Q: The target is nucleoside-diphosphate kinase: MKEQTVVLVKPDGVRRGIIGEIMARFERVGLKLVAAKLIWVDKTQVGKHYPDKKDYLTSVGKKTLENYQKYGLDANENLGTNDPYKIGKMVRMWNMEFLSSGPVMALLLEGPEAVQIVRKIIGHTFPSEALPGTIRGDLSLDSAYLSNSQKRTTLNLVHASGNKEEALFEKKLWFKRSEIYSY

The starting design is a 70-residue minibinder: SRERQERLDEEDEAEDRENYAYIQEQIAKKERAGLLSEQAREDYRNLLGTFARFLVLAERAAAERAARRQ

Backbone model:
């Protein structure tokens, strides 16, 4: 069975009017578009997209604290806590608020190793660290430093499934069978 | 049509069964190879739980459809 992956053009990408360029970058390498819809989701669906398990949130918080240390920022001063679990909940809340703040273009892409190839095309999670030639490196200036200092999610234009297992889950979350086509 | 929708539902349910089996296989494969960190083991356990819930819904839907055909 051919591998499939989910891409979401997030509200910052949609507001920028670059959905077409983003889609073209995927099709240019031969990925097949098998589902697409412009949709404005509520927090119930967004909550399913961002896990709320304590262990996961704690890991998110630990990575956030590592970023604070890397940039010489004080998490307790900026966020009011050094507890990784509380920080992870804040980050999830920021992500949920942002993803539901406007329309999203949801894409299902198909091709050999689609998960890995899509992630290569979109670039590093933080645009300031994304290489030229990638979606994030070419089209956004945001950074972990700026977004953490402003207590908000990083504006990085797109989401893509992180691995095959996430892609299977996200396909179920974002698409009905009737919205997906074989050709 | 109702027939088309039922076919799509059956395909979706078959995929749910395949996905659950795939996740189980990946966990077992990585455990045999000694490649599961503590965090990765918990992540897979959570993911398997999620797909188990999809499978329960798929079995209910299949049973309801079978009952209607009688």
């Amino acid at each position: 069975m051919k591998e499939q992956t989910v891409v979401l053009v997030k509200p910052d990408g949609v507001r920028r009017g670059i959905i077409g360029e983003i889609m073209a970058r995927f099709e240019r390498v031969g990925l097949k578009l098998v589902a697409a819809k412009l949709i404005w989701v509520d927090k119930t669906q967004v909550g399913k997209h961002y896990p709320d398990k304590k262990d996961y949130l704690t890991s998110v918080g630990k990575k956030t604290l590592e970023n604070y240390q890397k940039y010489g920022l004080d998490a307790n001063e900026n966020l009011g806590t050094n507890d990784p679990y509380k920080i992870g909940k804040m980050v999830r809340m920021w992500n949920m608020e942002f993803l539901s703040s406007g329309p999203v273009m949801a894409l299902l892409l198909e091709g050999p190793e689609a998960v890995q190839i899509v992630r290569k095309i979109i670039g590093h999670t933080f645009p300031s660290e994304a290489l030229p030639g990638t979606i994030r490196g070419d089209l956004s200036l945001d950074s972990a430093y700026l977004s953490n200092s402003q207590k908000r999610t990083t504006l990085n234009l797109v989401h893509a499934s992180g691995n095959k297992e996430e892609a299977l889950f996200e396909k179920k979350l974002w698409f009905k069978r009737s919205e997906i086509y074989s050709y | 049509s109702r027939e088309r929708q039922e076919r799509l539902d059956e395909e979706d349910e078959a995929e749910d069964r395949e996905n659950y089996a795939y996740i189980q296989e990946q966990i077992a494969k990585k455990e045999r190879a000694g490649l599961l960190s503590e965090q990765a083991r918990e992540d897979y356990r959570n993911l398997l739980g999620t797909f188990a819930r999809f499978l329960v819904l798929a079995e209910r839907a299949a049973a309801e459809r079978a009952a209607r055909r009688q």

Where do they meet?

A: Mainly along a helical stretch of the target, where hydrophobic L168 and F169 lie among charged E165, K171, K172 and R177. The binder's first helix offers acidic side chains to the basic ones, and both its helices touch the hydrophobic patch. All structures and changes in binding here are computed, with no measurement to confirm them.

Q: The first step changes the binder's N to V at position 19 and L to M at position 55. What happens?

A: N19, in the first helix, rests against target L168; L55, in the second, has no steady contact. The pair is expected to reduce affinity. The variant cannot be placed reliably, so contacts don't explain why.

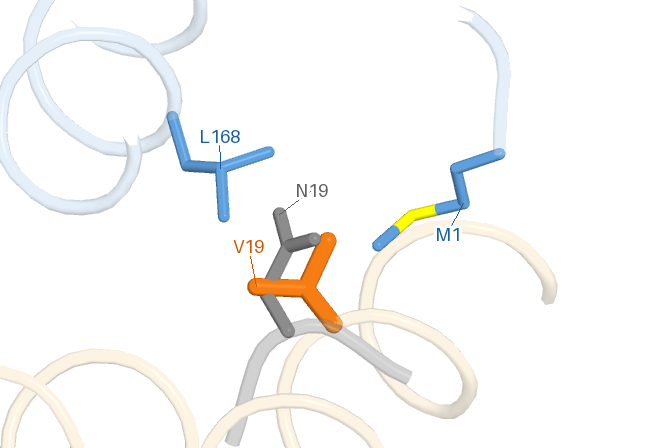
N to V at position 19, with the old side chain gray, the new one orange, and target M1 and L168 blue. Each close-up shows one of several predicted models, with close polar atoms joined by dashes; the description keeps to bonds found in a majority of the models.

Q: What about D to E at position 12 with Y to E at position 20?

A: Binder D12 forms a salt bridge with target K172 and touches R177, while Y20 has no regular partner. The modelled interface deteriorates, leaving no dependable pose. Glutamate's extra length may misplace the charge, though either mutation could be responsible.

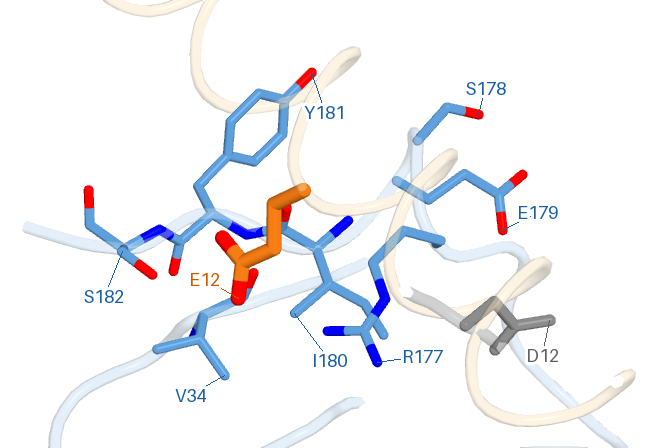
D to E at position 12, with target residues including R177, S178 and E179.

Q: And L to F at position 8 with F to L at position 54?

A: Binder L8 lies against target R177 and S178, and binder F54 against K172. This variant is inferior by the score, and its placement is uncertain. Both positions stay hydrophobic, so shape may matter.

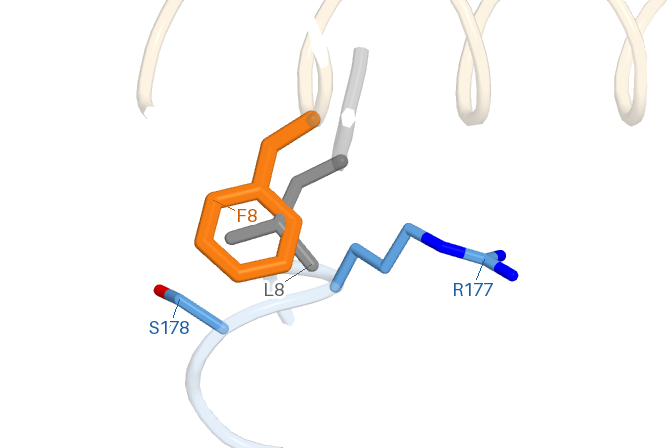
L to F at position 8, beside target R177 and S178.

Q: What does F to R at position 51 do alone?

A: F51, in the second helix, covers target L168 and F169. Arginine is expected to reduce affinity. No trustworthy pose emerges, but a charge probably suits this greasy patch poorly.

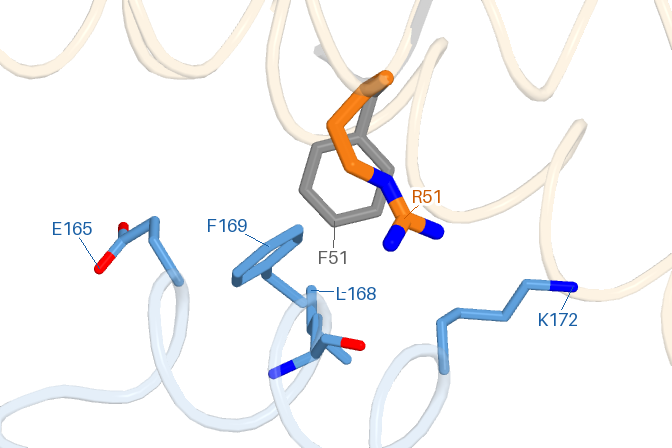
F to R at position 51, with target E165, L168, F169 and K172.

Q: How about D to E at position 12 with G to F at position 49?

A: Binder D12 pairs with target K172; G49, in the second helix, has no lasting contact. The result is inferior by the score, with no clear pose, so the starting design remains the current lead. Suspicion of E12 grows, although it is never tested alone.

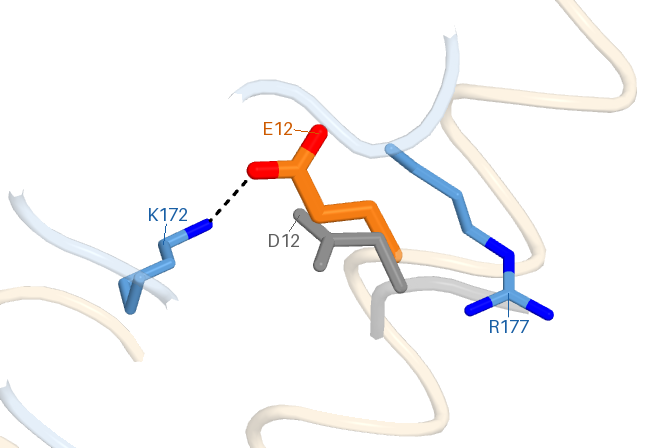
D to E at position 12, near target K172 and R177.

Q: What follows from E to N at position 42 and F to I at position 51?

A: Binder E42 has no steady partner, and F51 sits on target L168 and F169. The modelled interface improves greatly, and both mutations enter the current lead. N42 stays free, I51 touches F169, and the binder shifts. Its N19 now hydrogen-bonds to the L168 backbone, Y20 reaches F169 and I23 reaches L168. It gives up the contacts of L8 with target S178, D12 with R177 and E15 with K171. A smaller hydrophobic residue at 51 may let the helices settle differently, but neither mutation is isolated.

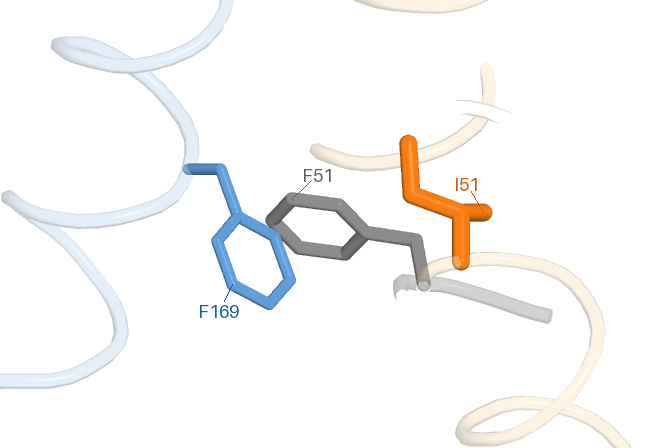
F to I at position 51, beside target F169.

Q: From there, what about I to F at position 23?

A: I23, in the first helix, nestles against target E165, L168 and F169. The mutation is expected to reduce affinity sharply. The variant has no reliable placement; perhaps this arrangement leaves no room for a ring.

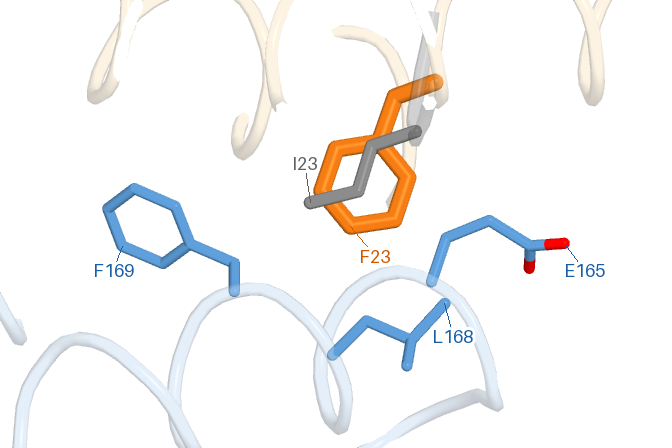
I to F at position 23, with target E165, L168 and F169.

Q: And D to Q at position 12 with D to K at position 43?

A: Binder D12 bridges to target K172, while D43 lies near the similarly charged target E166. By the score, this step is far inferior, and the pose is unresolved. Losing the salt bridge may outweigh any relief of repulsion.

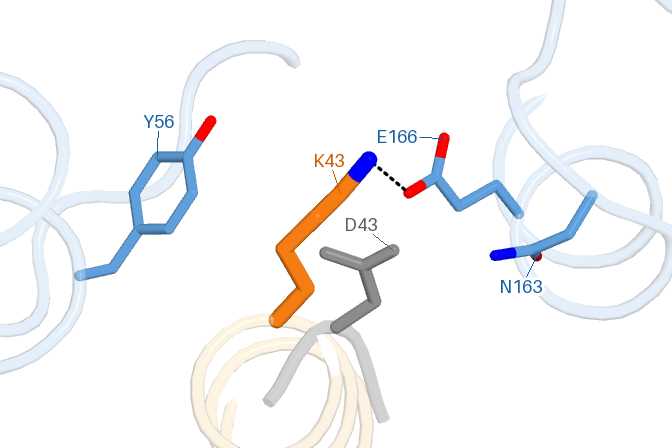
D to K at position 43, with target Y56, N163 and E166.

Q: What comes of L to K at position 36 and A to T at position 61?

A: Neither L36, in the binder's loop, nor A61, in its second helix, steadily touches the target. The pair is expected to enhance affinity greatly and joins the current lead. K36 has no partner, but T61 lies against target K172 and hydrogen-bonds to it. The pose shifts again: binder L8 regains S178, E15 regains K171, and N19 trades its hydrogen bond for packing against L168, while Y20 leaves F169 and I23 leaves E165. Threonine's hydroxyl is a plausible cause, though K36 may contribute.

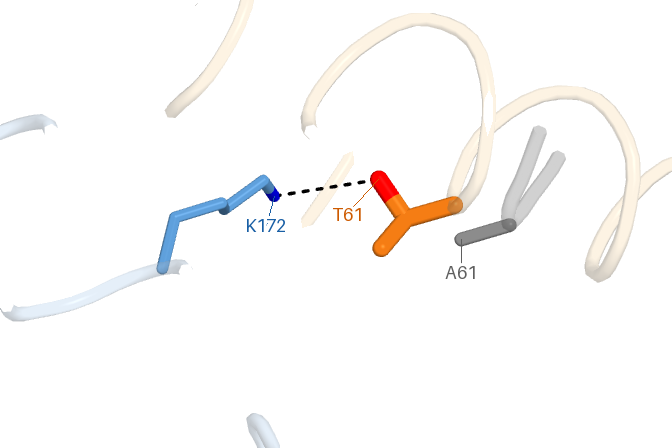
A to T at position 61, beside target K172.

Q: What about T to W at position 61?

A: This replaces the threonine bonded to target K172, and the modelled interface deteriorates. W61 still touches K172, but the hydrogen bond disappears, as does binder D12's salt bridge to that lysine. The bulky ring probably disturbs this polar cluster.

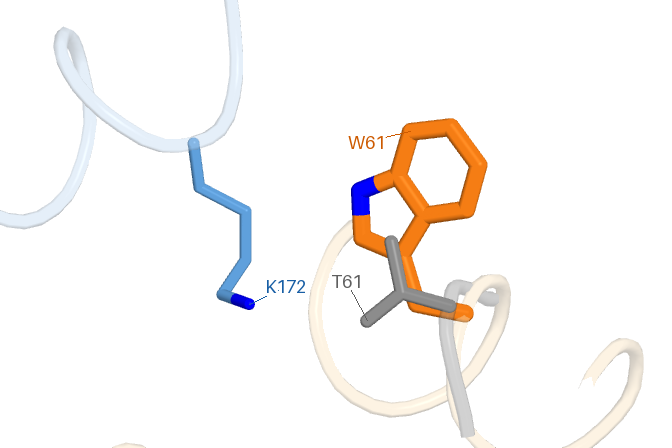
T to W at position 61, beside target K172.

Q: How do D to E at position 16 and R to L at position 53 fare?

A: Binder D16 pairs with target K172. R53, in the second helix, hydrogen-bonds to the backbone of target K48 and H49 and leans on P51 and F169. The variant is far inferior by the score and cannot be positioned with confidence. Leucine's side chain cannot make those bonds, and the longer acid may also fit poorly.

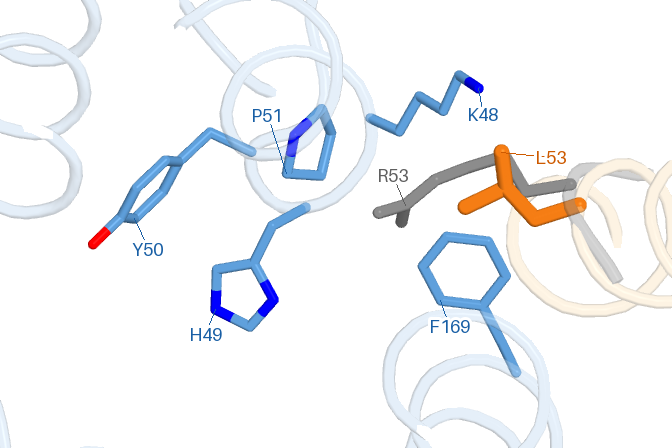
R to L at position 53, with target K48, H49, Y50, P51 and F169.

Q: And Y to Q at position 22 with R to K at position 53?

A: Binder Y22 lies across target K164, E165 and L168, hydrogen-bonding to E165, while R53 holds the backbone just described. Predicted affinity falls steeply, and no pose is convincing. Lysine keeps the charge but lacks arginine's broad bonding group, and glutamine lacks the ring; either loss could matter.

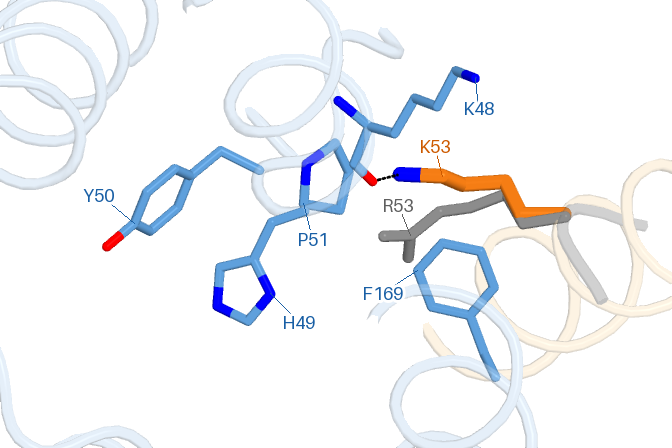
R to K at position 53, with target K48, H49, Y50, P51 and F169.

Q: What does I to F at position 23 do in the current lead?

A: Here I23 has no steady target contact. The modelled interface improves, and the mutation is kept. F23 reaches target E165 and L168. The same mutation was strongly unfavorable earlier, so the intervening shift probably opened a gap that the ring can fill.

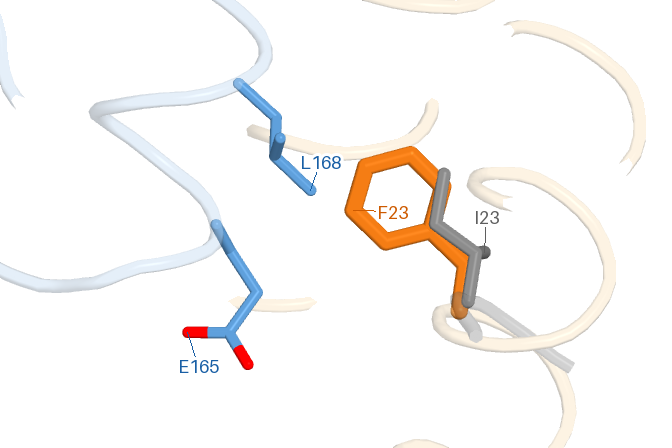
I to F at position 23, beside target E165 and L168.

Q: What about E to K at position 15 with L to K at position 57?

A: Binder E15 forms salt bridges with target K171 and R177; L57, in the second helix, sits against F169, K172 and L173. These mutations are expected to reduce affinity greatly. The new contacts are uncertain, but charge repulsion and lost hydrophobic packing are both plausible.

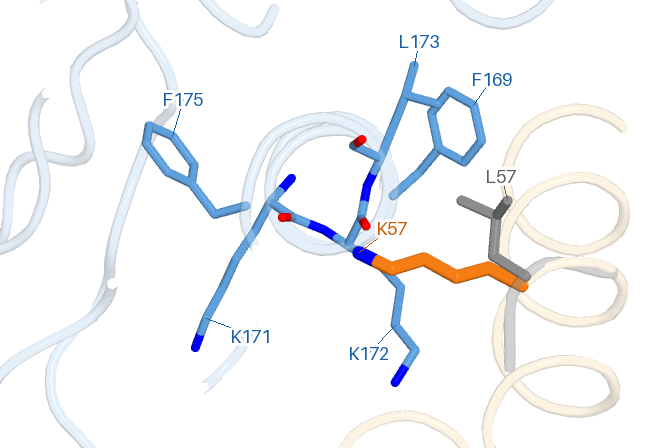
L to K at position 57, with target residues including F169, K172 and L173.

Q: And K to L at position 36 with T to S at position 61?

A: Binder K36 has no steady contact, while T61 bonds to target K172. The modelled interface deteriorates severely, with no settled pose. Serine keeps a hydroxyl, so threonine's methyl group may matter, or the loop lysine may help in a way that contacts don't reveal.

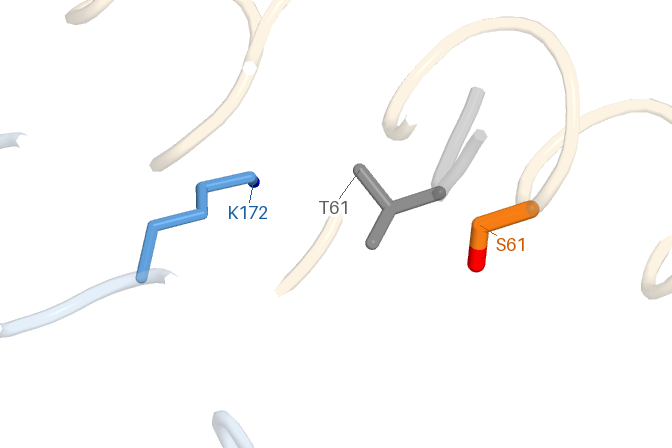
T to S at position 61, beside target K172.

Q: Which design is best overall?

A: The one carrying F23, K36, N42, I51 and T61, far superior to the start by the score and with a confidently predicted interface: SRERQERLDEEDEAEDRENYAYFQEQIAKKERAGLKSEQARNDYRNLLGTIARFLVLAERTAAERAARRQ

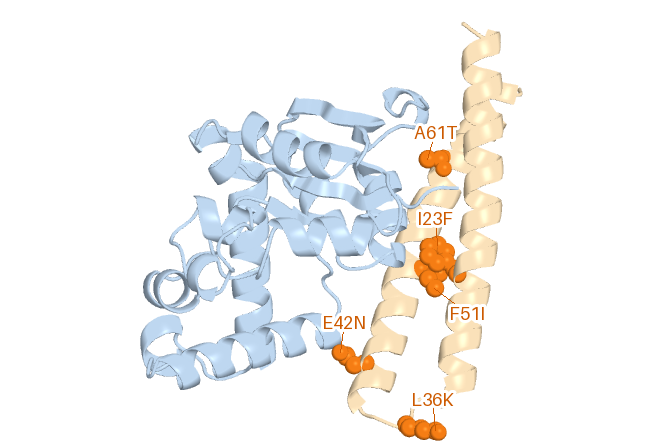
The final complex, with the target pale blue, the binder pale orange, and side chains that differ from the start as orange spheres.

Q: What does this target want from a binder?

A: The predictions favor acids at binder positions 11, 12, 15 and 16, facing target K171, K172 and R177. They favor aromatic or aliphatic cover for target L168 and F169, supplied by Y22, F23, F54 and L57, although the ring at 23 helps only in the later pose. They also favor arginine at 53 for the target's K48 and H49 backbone, and threonine at 61 for K172.

They disfavor arginine at 51 and tryptophan at 61. Less certainly, because those mutations come in pairs, they argue against lengthening the acids at 12 and 16, removing negative charge at 12 or 15, replacing Y22 or R53, and putting a charge at 57.